Q: The target is a thioredoxin from Bacteroidota, possibly a single domain of it.

Target sequence: MTQVTDSNYKEILSANAVCMFDFSATWCGPCKKLAPIVEEVAKEYEGRAFVGKVDVDDSPEFTDLVGVRNVPTVVFYKNGELQADRLIGASDKSALTAKLNALL

Starting minibinder: GFDDRKFNRIFDRLVEILKRHPDWRRRIGKLIRMYQWAKSEEDKRKALEELERDLGRFVEDYPEDEELREAFERFRRAYRAAQ

Here is the predicted structure of the unmutated complex.
């Protein structure tokens, strides 16, 4: 799964109409449980949506821009625009795919 | 529990100080987030423990930074009051 960083997030947004970003941290237990679910979604939506992971400690600029104040937080972009709906805390696959499907 | 308002005032000052200390910015920023975003009192306690240790090392690296020393002294007082 692609790492999204302060140096590449703009390119990713410009190249992909629908994006899902999992904001996480290495010290975050619930983030570890969510990661394999996000990986499944990334594989399932390949070619239709970009799915990637942001480490909040490595990418504080993008984290601040998005307004993330808790981990895990999953945010969505459509056509370069941050979507108001986001998922904070534990999520299951159906919650993630429902949000993505609404944007496709 | 912990006095979040007092610690957050101290952390605001540390974030400002860290703008001139990029070598420490990632490490201290991570620990501040671990405290602020903690889900339990145990995780808050662990973050403060690591902050006390690492801020001490940060001060040792920059002994001439009086604002840093003052912020660490305020942190230590708040941390000891919470013990």

How does this design sit on the target?

A: Every structure and outcome here is a prediction, with no measured affinity behind it. The binder's second helix lies against target loops. Binder Arg26 and Arg33 form salt bridges with target Asp58 and Asp57, respectively. Binder Lys30 and Met34 rest on target Trp27, with Lys30 also touching Asp57. Binder Trp37 lies against target Trp27, Val56 and Val68 through Val71, and hydrogen-bonds to the Arg69 backbone. Just past the helix, binder Lys39 hydrogen-bonds to target Asn70 and the Val71 backbone.

Q: Each step mutates the binder and is compared with the parent sequence, the best so far. Would Met34Gln with Trp37Phe strengthen the grip?

A: No, the predicted grip weakens. Both residues beside target Trp27 change: one becomes polar, and the other loses ring area and its hydrogen-bond donor. The variant has no reliable placement, so neither can be singled out.

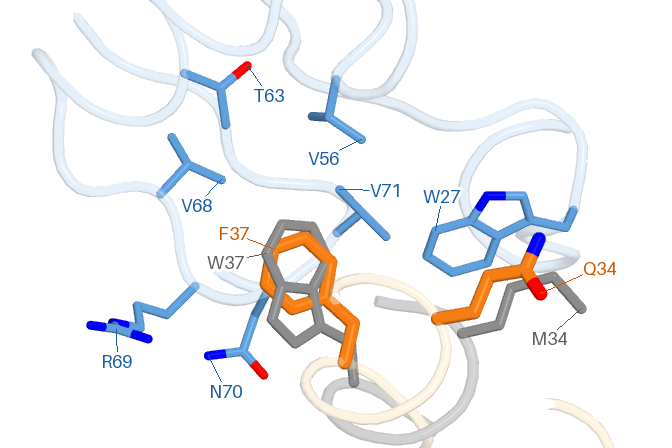
Binder Trp37Phe and Met34Gln near target Trp27, Val56 and Arg69, with old side chains gray, new ones orange and target residues blue. The close-ups each come from a single predicted structure, whose polar contacts are dashed; only those that persist from model to model count as bonds in the text.

Q: Say whether Trp37Phe with Arg77Ala raises binding.

A: It doesn't; predicted binding is flat. Phe37 keeps target Trp27, Arg69, Asn70 and Val71 but loses Val56, Val68 and the hydrogen bond, while binder Arg33 picks up Val56. Position 77, in helix 4, makes no lasting contact. A smaller aromatic ring seems sufficient, but the parent sequence stays.

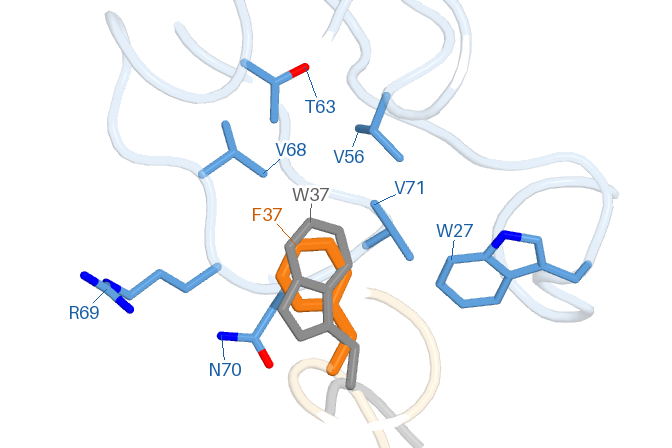
Binder Trp37Phe beside target Trp27, Val56 and Val68 through Val71.

Q: Would the binder bind better or worse after Met34Arg, Lys39Glu, Glu52Tyr and Arg80Glu?

A: Far worse, by prediction, and its position becomes uncertain. Arg34 puts a charge where methionine lay on target Trp27, and Glu39 cannot donate lysine's hydrogen bonds. Positions 52 and 80 start outside the interface, so the first two mutations are likelier culprits.

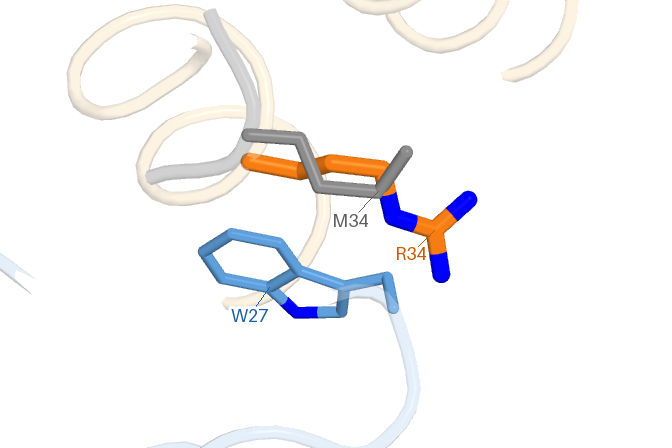
Binder Met34Arg beside target Trp27.

Q: Does the Arg26Ser, Lys39Glu variant show enhanced affinity over the parent sequence?

A: No, computed affinity is diminished, and no arrangement is trustworthy. Serine lacks the reach and charge for the salt bridge to target Asp58, while glutamate removes the donor for target Asn70 and Val71. Both ends of the interface plausibly loosen.

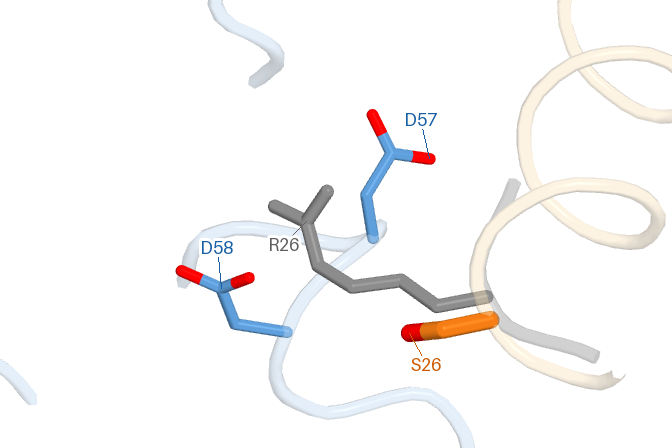
Binder Arg26Ser beside target Asp57 and Asp58.

Q: How would binding shift if the binder took on Met34Tyr and Lys39His?

A: It would likely weaken in the model. Rigid rings replace flexible chains that reached target Trp27, Asn70 and Val71. They may fit less readily, though the docking is too uncertain to tell.

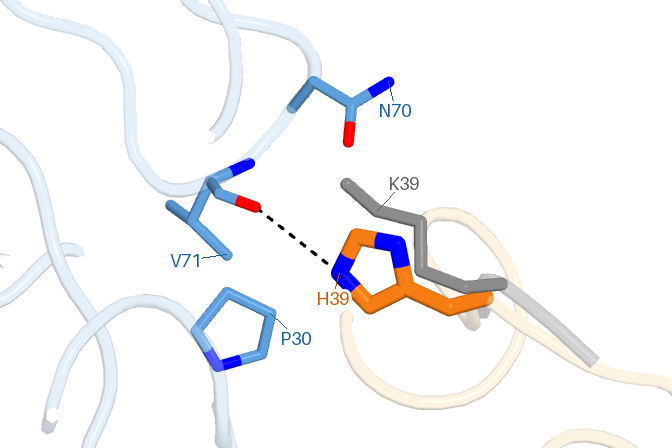
Binder Lys39His near target Pro30, Asn70 and Val71.

Q: Would Met34Arg with Trp37Phe tighten the binder's hold?

A: No, the predicted hold is much weaker, with no dependable placement. Phe37 was tolerated in step 2, so suspicion falls on Arg34, whose long, charged side chain may sit poorly against target Trp27.

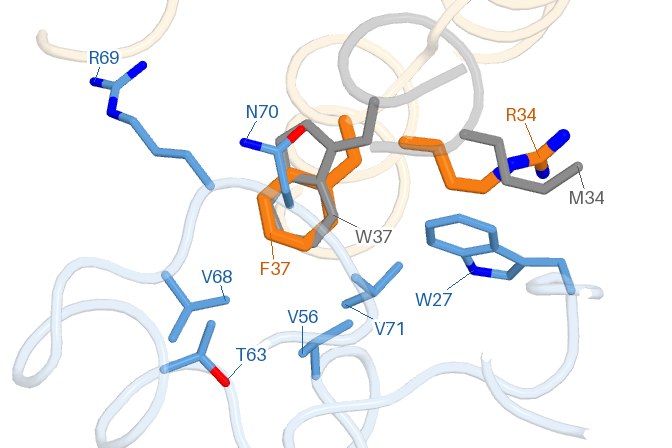
Binder Trp37Phe and Met34Arg near target Trp27, Val56 and Arg69.

Q: Say whether Arg26Ser with Glu52Tyr raises binding.

A: It doesn't; it lowers predicted binding. The salt bridge to target Asp58 disappears, and Ser26 only grazes target Asp57. Position 52, in helix 3, stays clear of the target, making the lost charge pair the likelier cause.

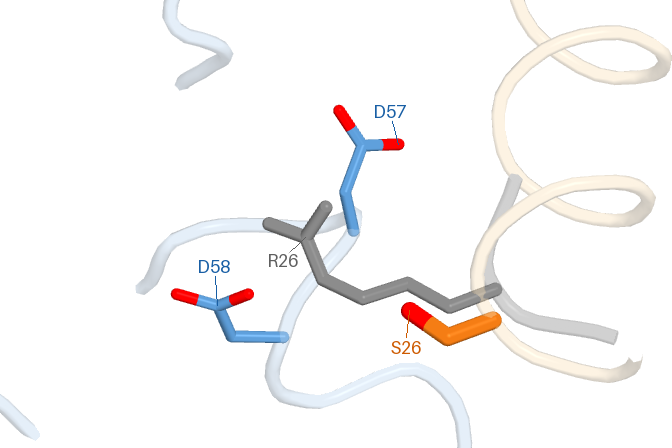
Binder Arg26Ser next to target Asp57 and Asp58.

Q: Would binding be better or worse after Val15Lys and Lys30Ser?

A: Better, the model says, and this becomes the parent sequence. Ser30 gives up lysine's contact with target Trp27 but keeps Asp57. Binder Arg26 gains a salt bridge to target Asp55, and binder Arg33 now leans on target Val56. Position 15, in helix 1, has no steady contact. The smaller residue at 30 may let the flanking arginines settle in, though its effect isn't isolated.

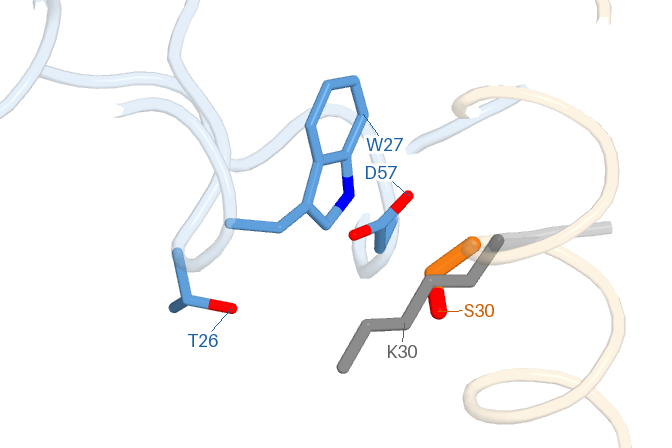
Binder Lys30Ser near target Thr26, Trp27 and Asp57.

Q: On this background, does the Met34Gln, Trp37Phe variant show enhanced affinity?

A: Yes, predicted affinity is enhanced, and both mutations carry forward. Gln34 rests on target Trp27 as methionine did. Phe37 keeps tryptophan's partners except target Val56, whose backbone now accepts a hydrogen bond from binder Arg33. This same pair lost in step 1, so its value depends on context, perhaps on the room Ser30 provides.

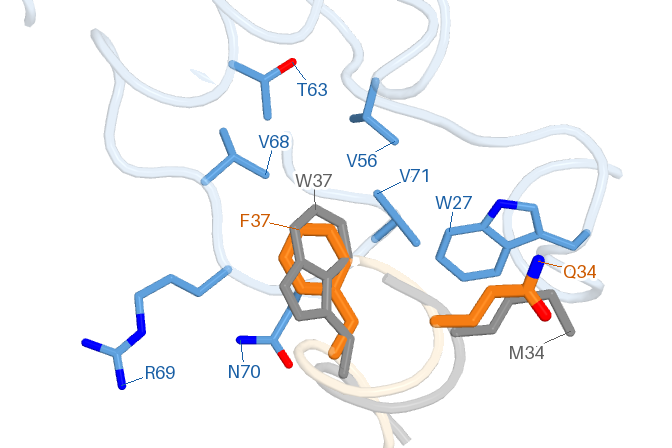
Binder Trp37Phe and Met34Gln beside target Trp27, Val56 and Val68 through Val71.

Q: How would binding shift with Leu18Ala, Glu52Asp, Ala78Leu and Ala82Ser?

A: It would probably strengthen, as computed, and all four join the parent sequence. They lie in helices 1, 3 and 4, and none touches the target steadily before or after, so their contacts don't explain the gain. Shrinking one hydrophobic side chain while enlarging another might adjust how the helices fit together.

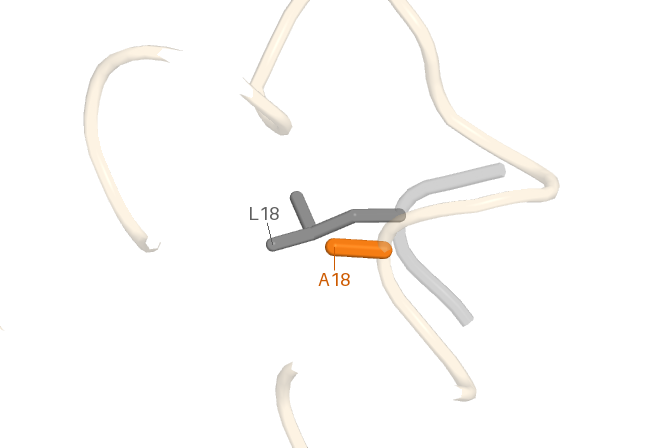
Binder Leu18Ala, with no target residue close enough to draw.

Q: Would Arg26Leu with Phe37Val strengthen the grip?

A: No, the modelled grip weakens sharply, leaving no convincing complex. Leucine cannot replace Arg26's salt bridges to target Asp55 and Asp58. Valine offers far less surface than the ring lying against target Trp27 and Arg69 through Val71. Either loss could matter.

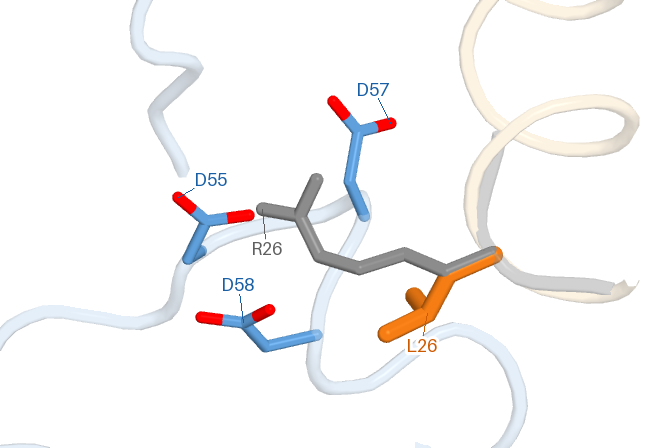
Binder Arg26Leu, laid onto the earlier design's pose, near target Asp55, Asp57 and Asp58.

Q: Say whether Ser30Phe with Lys39Met raises binding.

A: It doesn't; predicted binding falls steeply and the placement is unresolved. In the parent sequence, Ser30 now hydrogen-bonds to target Trp27 and Asp57, while Lys39 only brushes target Asn70 and Val71. Phenylalanine cannot make those bonds and may crowd the site, so it is the stronger suspect.

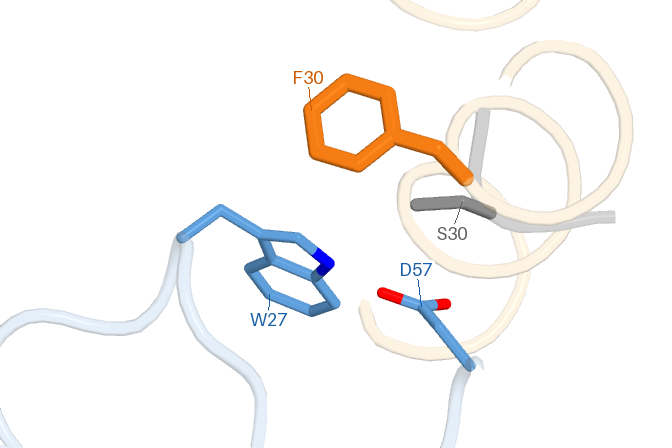
Binder Ser30Phe beside target Trp27 and Asp57.

Q: Would the binder bind better or worse after Ser30Asn and Arg33Gly?

A: Much worse, apparently, with no firm position predicted. Glycine removes Arg33's salt bridge to target Asp57 and its hydrogen bond and packing with target Val56, and it also tends to destabilize helices. Asparagine is polar but bulkier than serine, and its share of the loss is unknown.

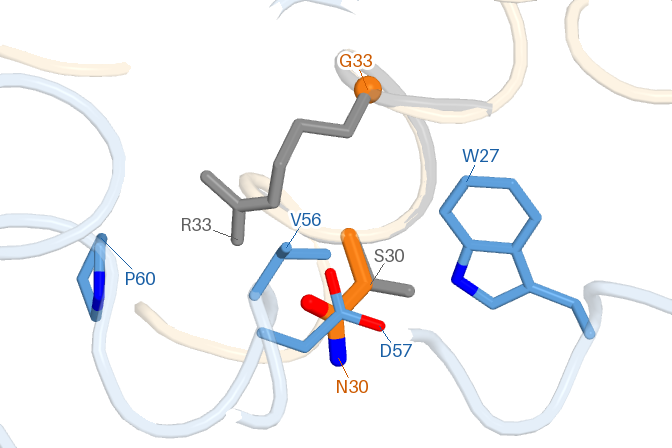
Binder Arg33Gly and Ser30Asn, laid onto the earlier design's pose, near target Trp27, Val56 and Asp57.

Q: Does the Arg33Leu, Lys39Ile variant show enhanced affinity?

A: No, predicted affinity is greatly diminished. Leu33 still touches target Val56, but the backbone hydrogen bond and the Asp57 salt bridge are gone. Ile39 skims target Asn70, replacing contacts that were already faint. This suggests that position 33 needs arginine's charged tip as well as its nonpolar stem.

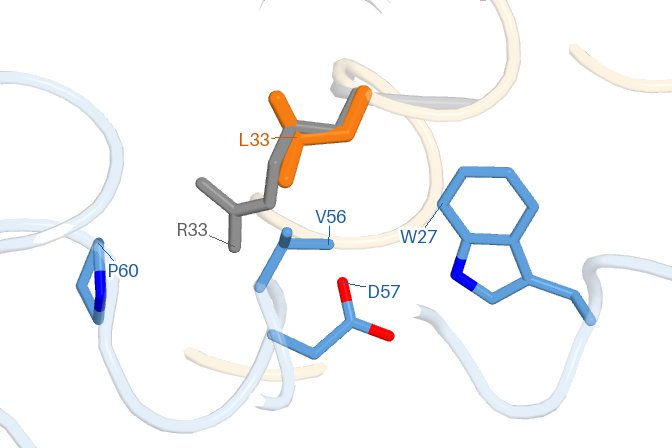
Binder Arg33Leu near target Trp27, Val56, Asp57 and Pro60.

Q: How would binding shift if the binder took on Arg26Lys and Arg33Ile?

A: It would likely weaken greatly, and the model cannot place it with assurance. Lysine keeps the charge facing target Asp55 and Asp58, though with fewer hydrogen-bond donors. Isoleucine cannot pair with target Asp57, which alone could account for the drop, so lysine's suitability remains open.

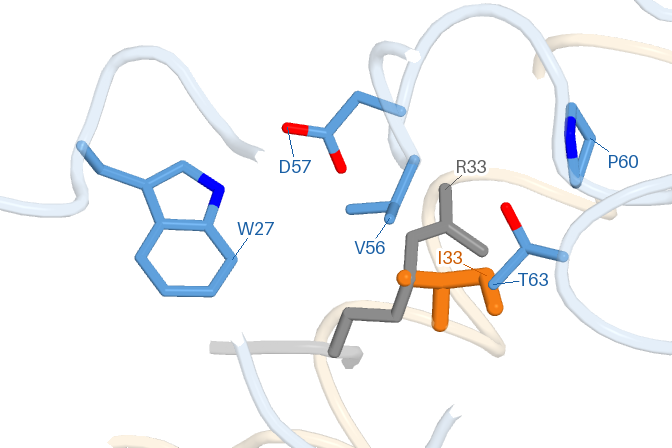
Binder Arg33Ile near target Val56, Asp57, Pro60 and Thr63.

Q: Would Arg26Gly with Phe37Leu strengthen the hold?

A: No, the computed hold is far weaker and the docking doubtful. Glycine leaves nothing to reach the target's aspartates. Leucine stays hydrophobic but lacks the flat ring that meets target Trp27. The two effects can't be separated.

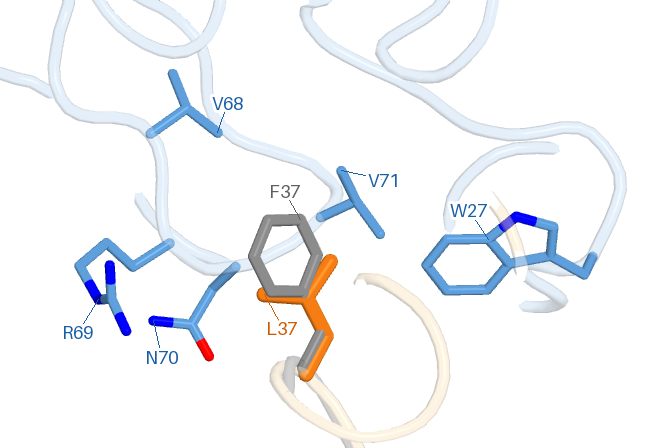
Binder Phe37Leu, laid onto the earlier design's pose, near target Trp27 and Val68 through Val71.

Q: Say whether Arg26Ser, Ser30Lys, Gln34Arg and Phe37Trp together raise binding.

A: They don't; they lower predicted binding drastically, with no credible placement. Lys30 and Trp37 restore bulkier starting residues, Ser26 forfeits the salt bridges, and Arg34 puts a charge by target Trp27. Each either undoes part of an earlier gain or repeats part of an earlier loss.

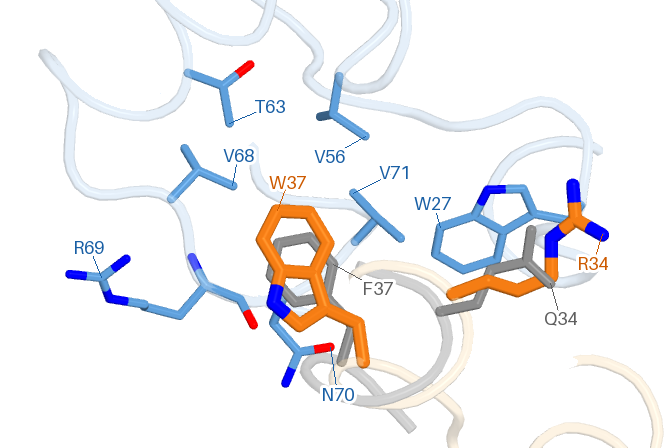
Binder Phe37Trp and Gln34Arg near target Trp27, Val56 and Arg69.

Q: Would the binder bind better or worse after Arg26Ile and Phe37Tyr?

A: Far worse in the prediction, which settles on no clear arrangement. Isoleucine offers no charge to target Asp55 and Asp58. Tyrosine keeps the ring and adds a hydroxyl, but it can't be judged apart from the lost arginine.

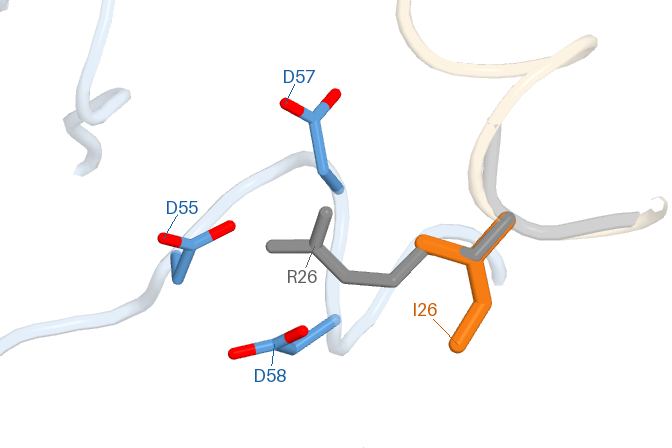
Binder Arg26Ile, laid onto the earlier design's pose, near target Asp55, Asp57 and Asp58.

Q: Which design comes out best?

A: The one from step 10, carrying Val15Lys, Leu18Ala, Lys30Ser, Met34Gln, Trp37Phe, Glu52Asp, Ala78Leu and Ala82Ser. It is predicted to bind far better than the starting design, through a confidently modelled interface.

Final sequence: GFDDRKFNRIFDRLKEIAKRHPDWRRRIGSLIRQYQFAKSEEDKRKALEELDRDLGRFVEDYPEDEELREAFERFRRLYRASQ

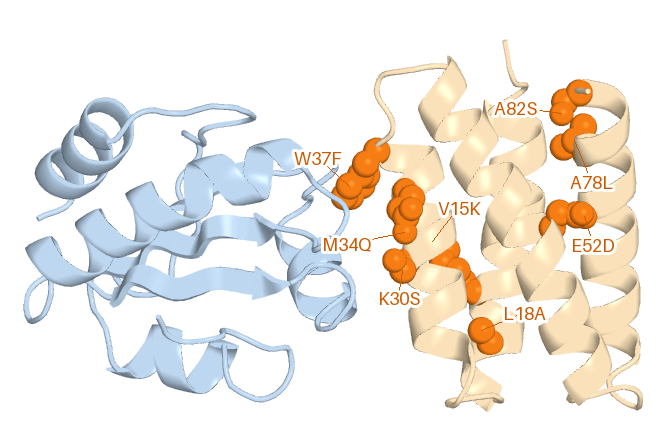
The final complex, with the target pale blue, the binder pale orange and side chains that differ from the start as orange spheres.

Q: What does this target want from a binder?

A: The predictions favor one helix face meeting an acidic patch and the neighboring Trp27. Arginine at binder position 26 bridges target Asp55 and Asp58, and arginine at 33 pairs with target Asp57 and bonds to the Val56 backbone. Between them, a small polar serine at 30 hydrogen-bonds to target Trp27 and Asp57. Position 34 suits a flexible, uncharged side chain against target Trp27, and 37 an aromatic ring spanning that tryptophan and Arg69 through Val71. With Ser30 present, glutamine and phenylalanine are the favored pair.

The predictions argue against replacing either arginine, enlarging position 30, putting arginine at 34 or using an aliphatic residue at 37. Those mutations always came with others, so each warning is an inference.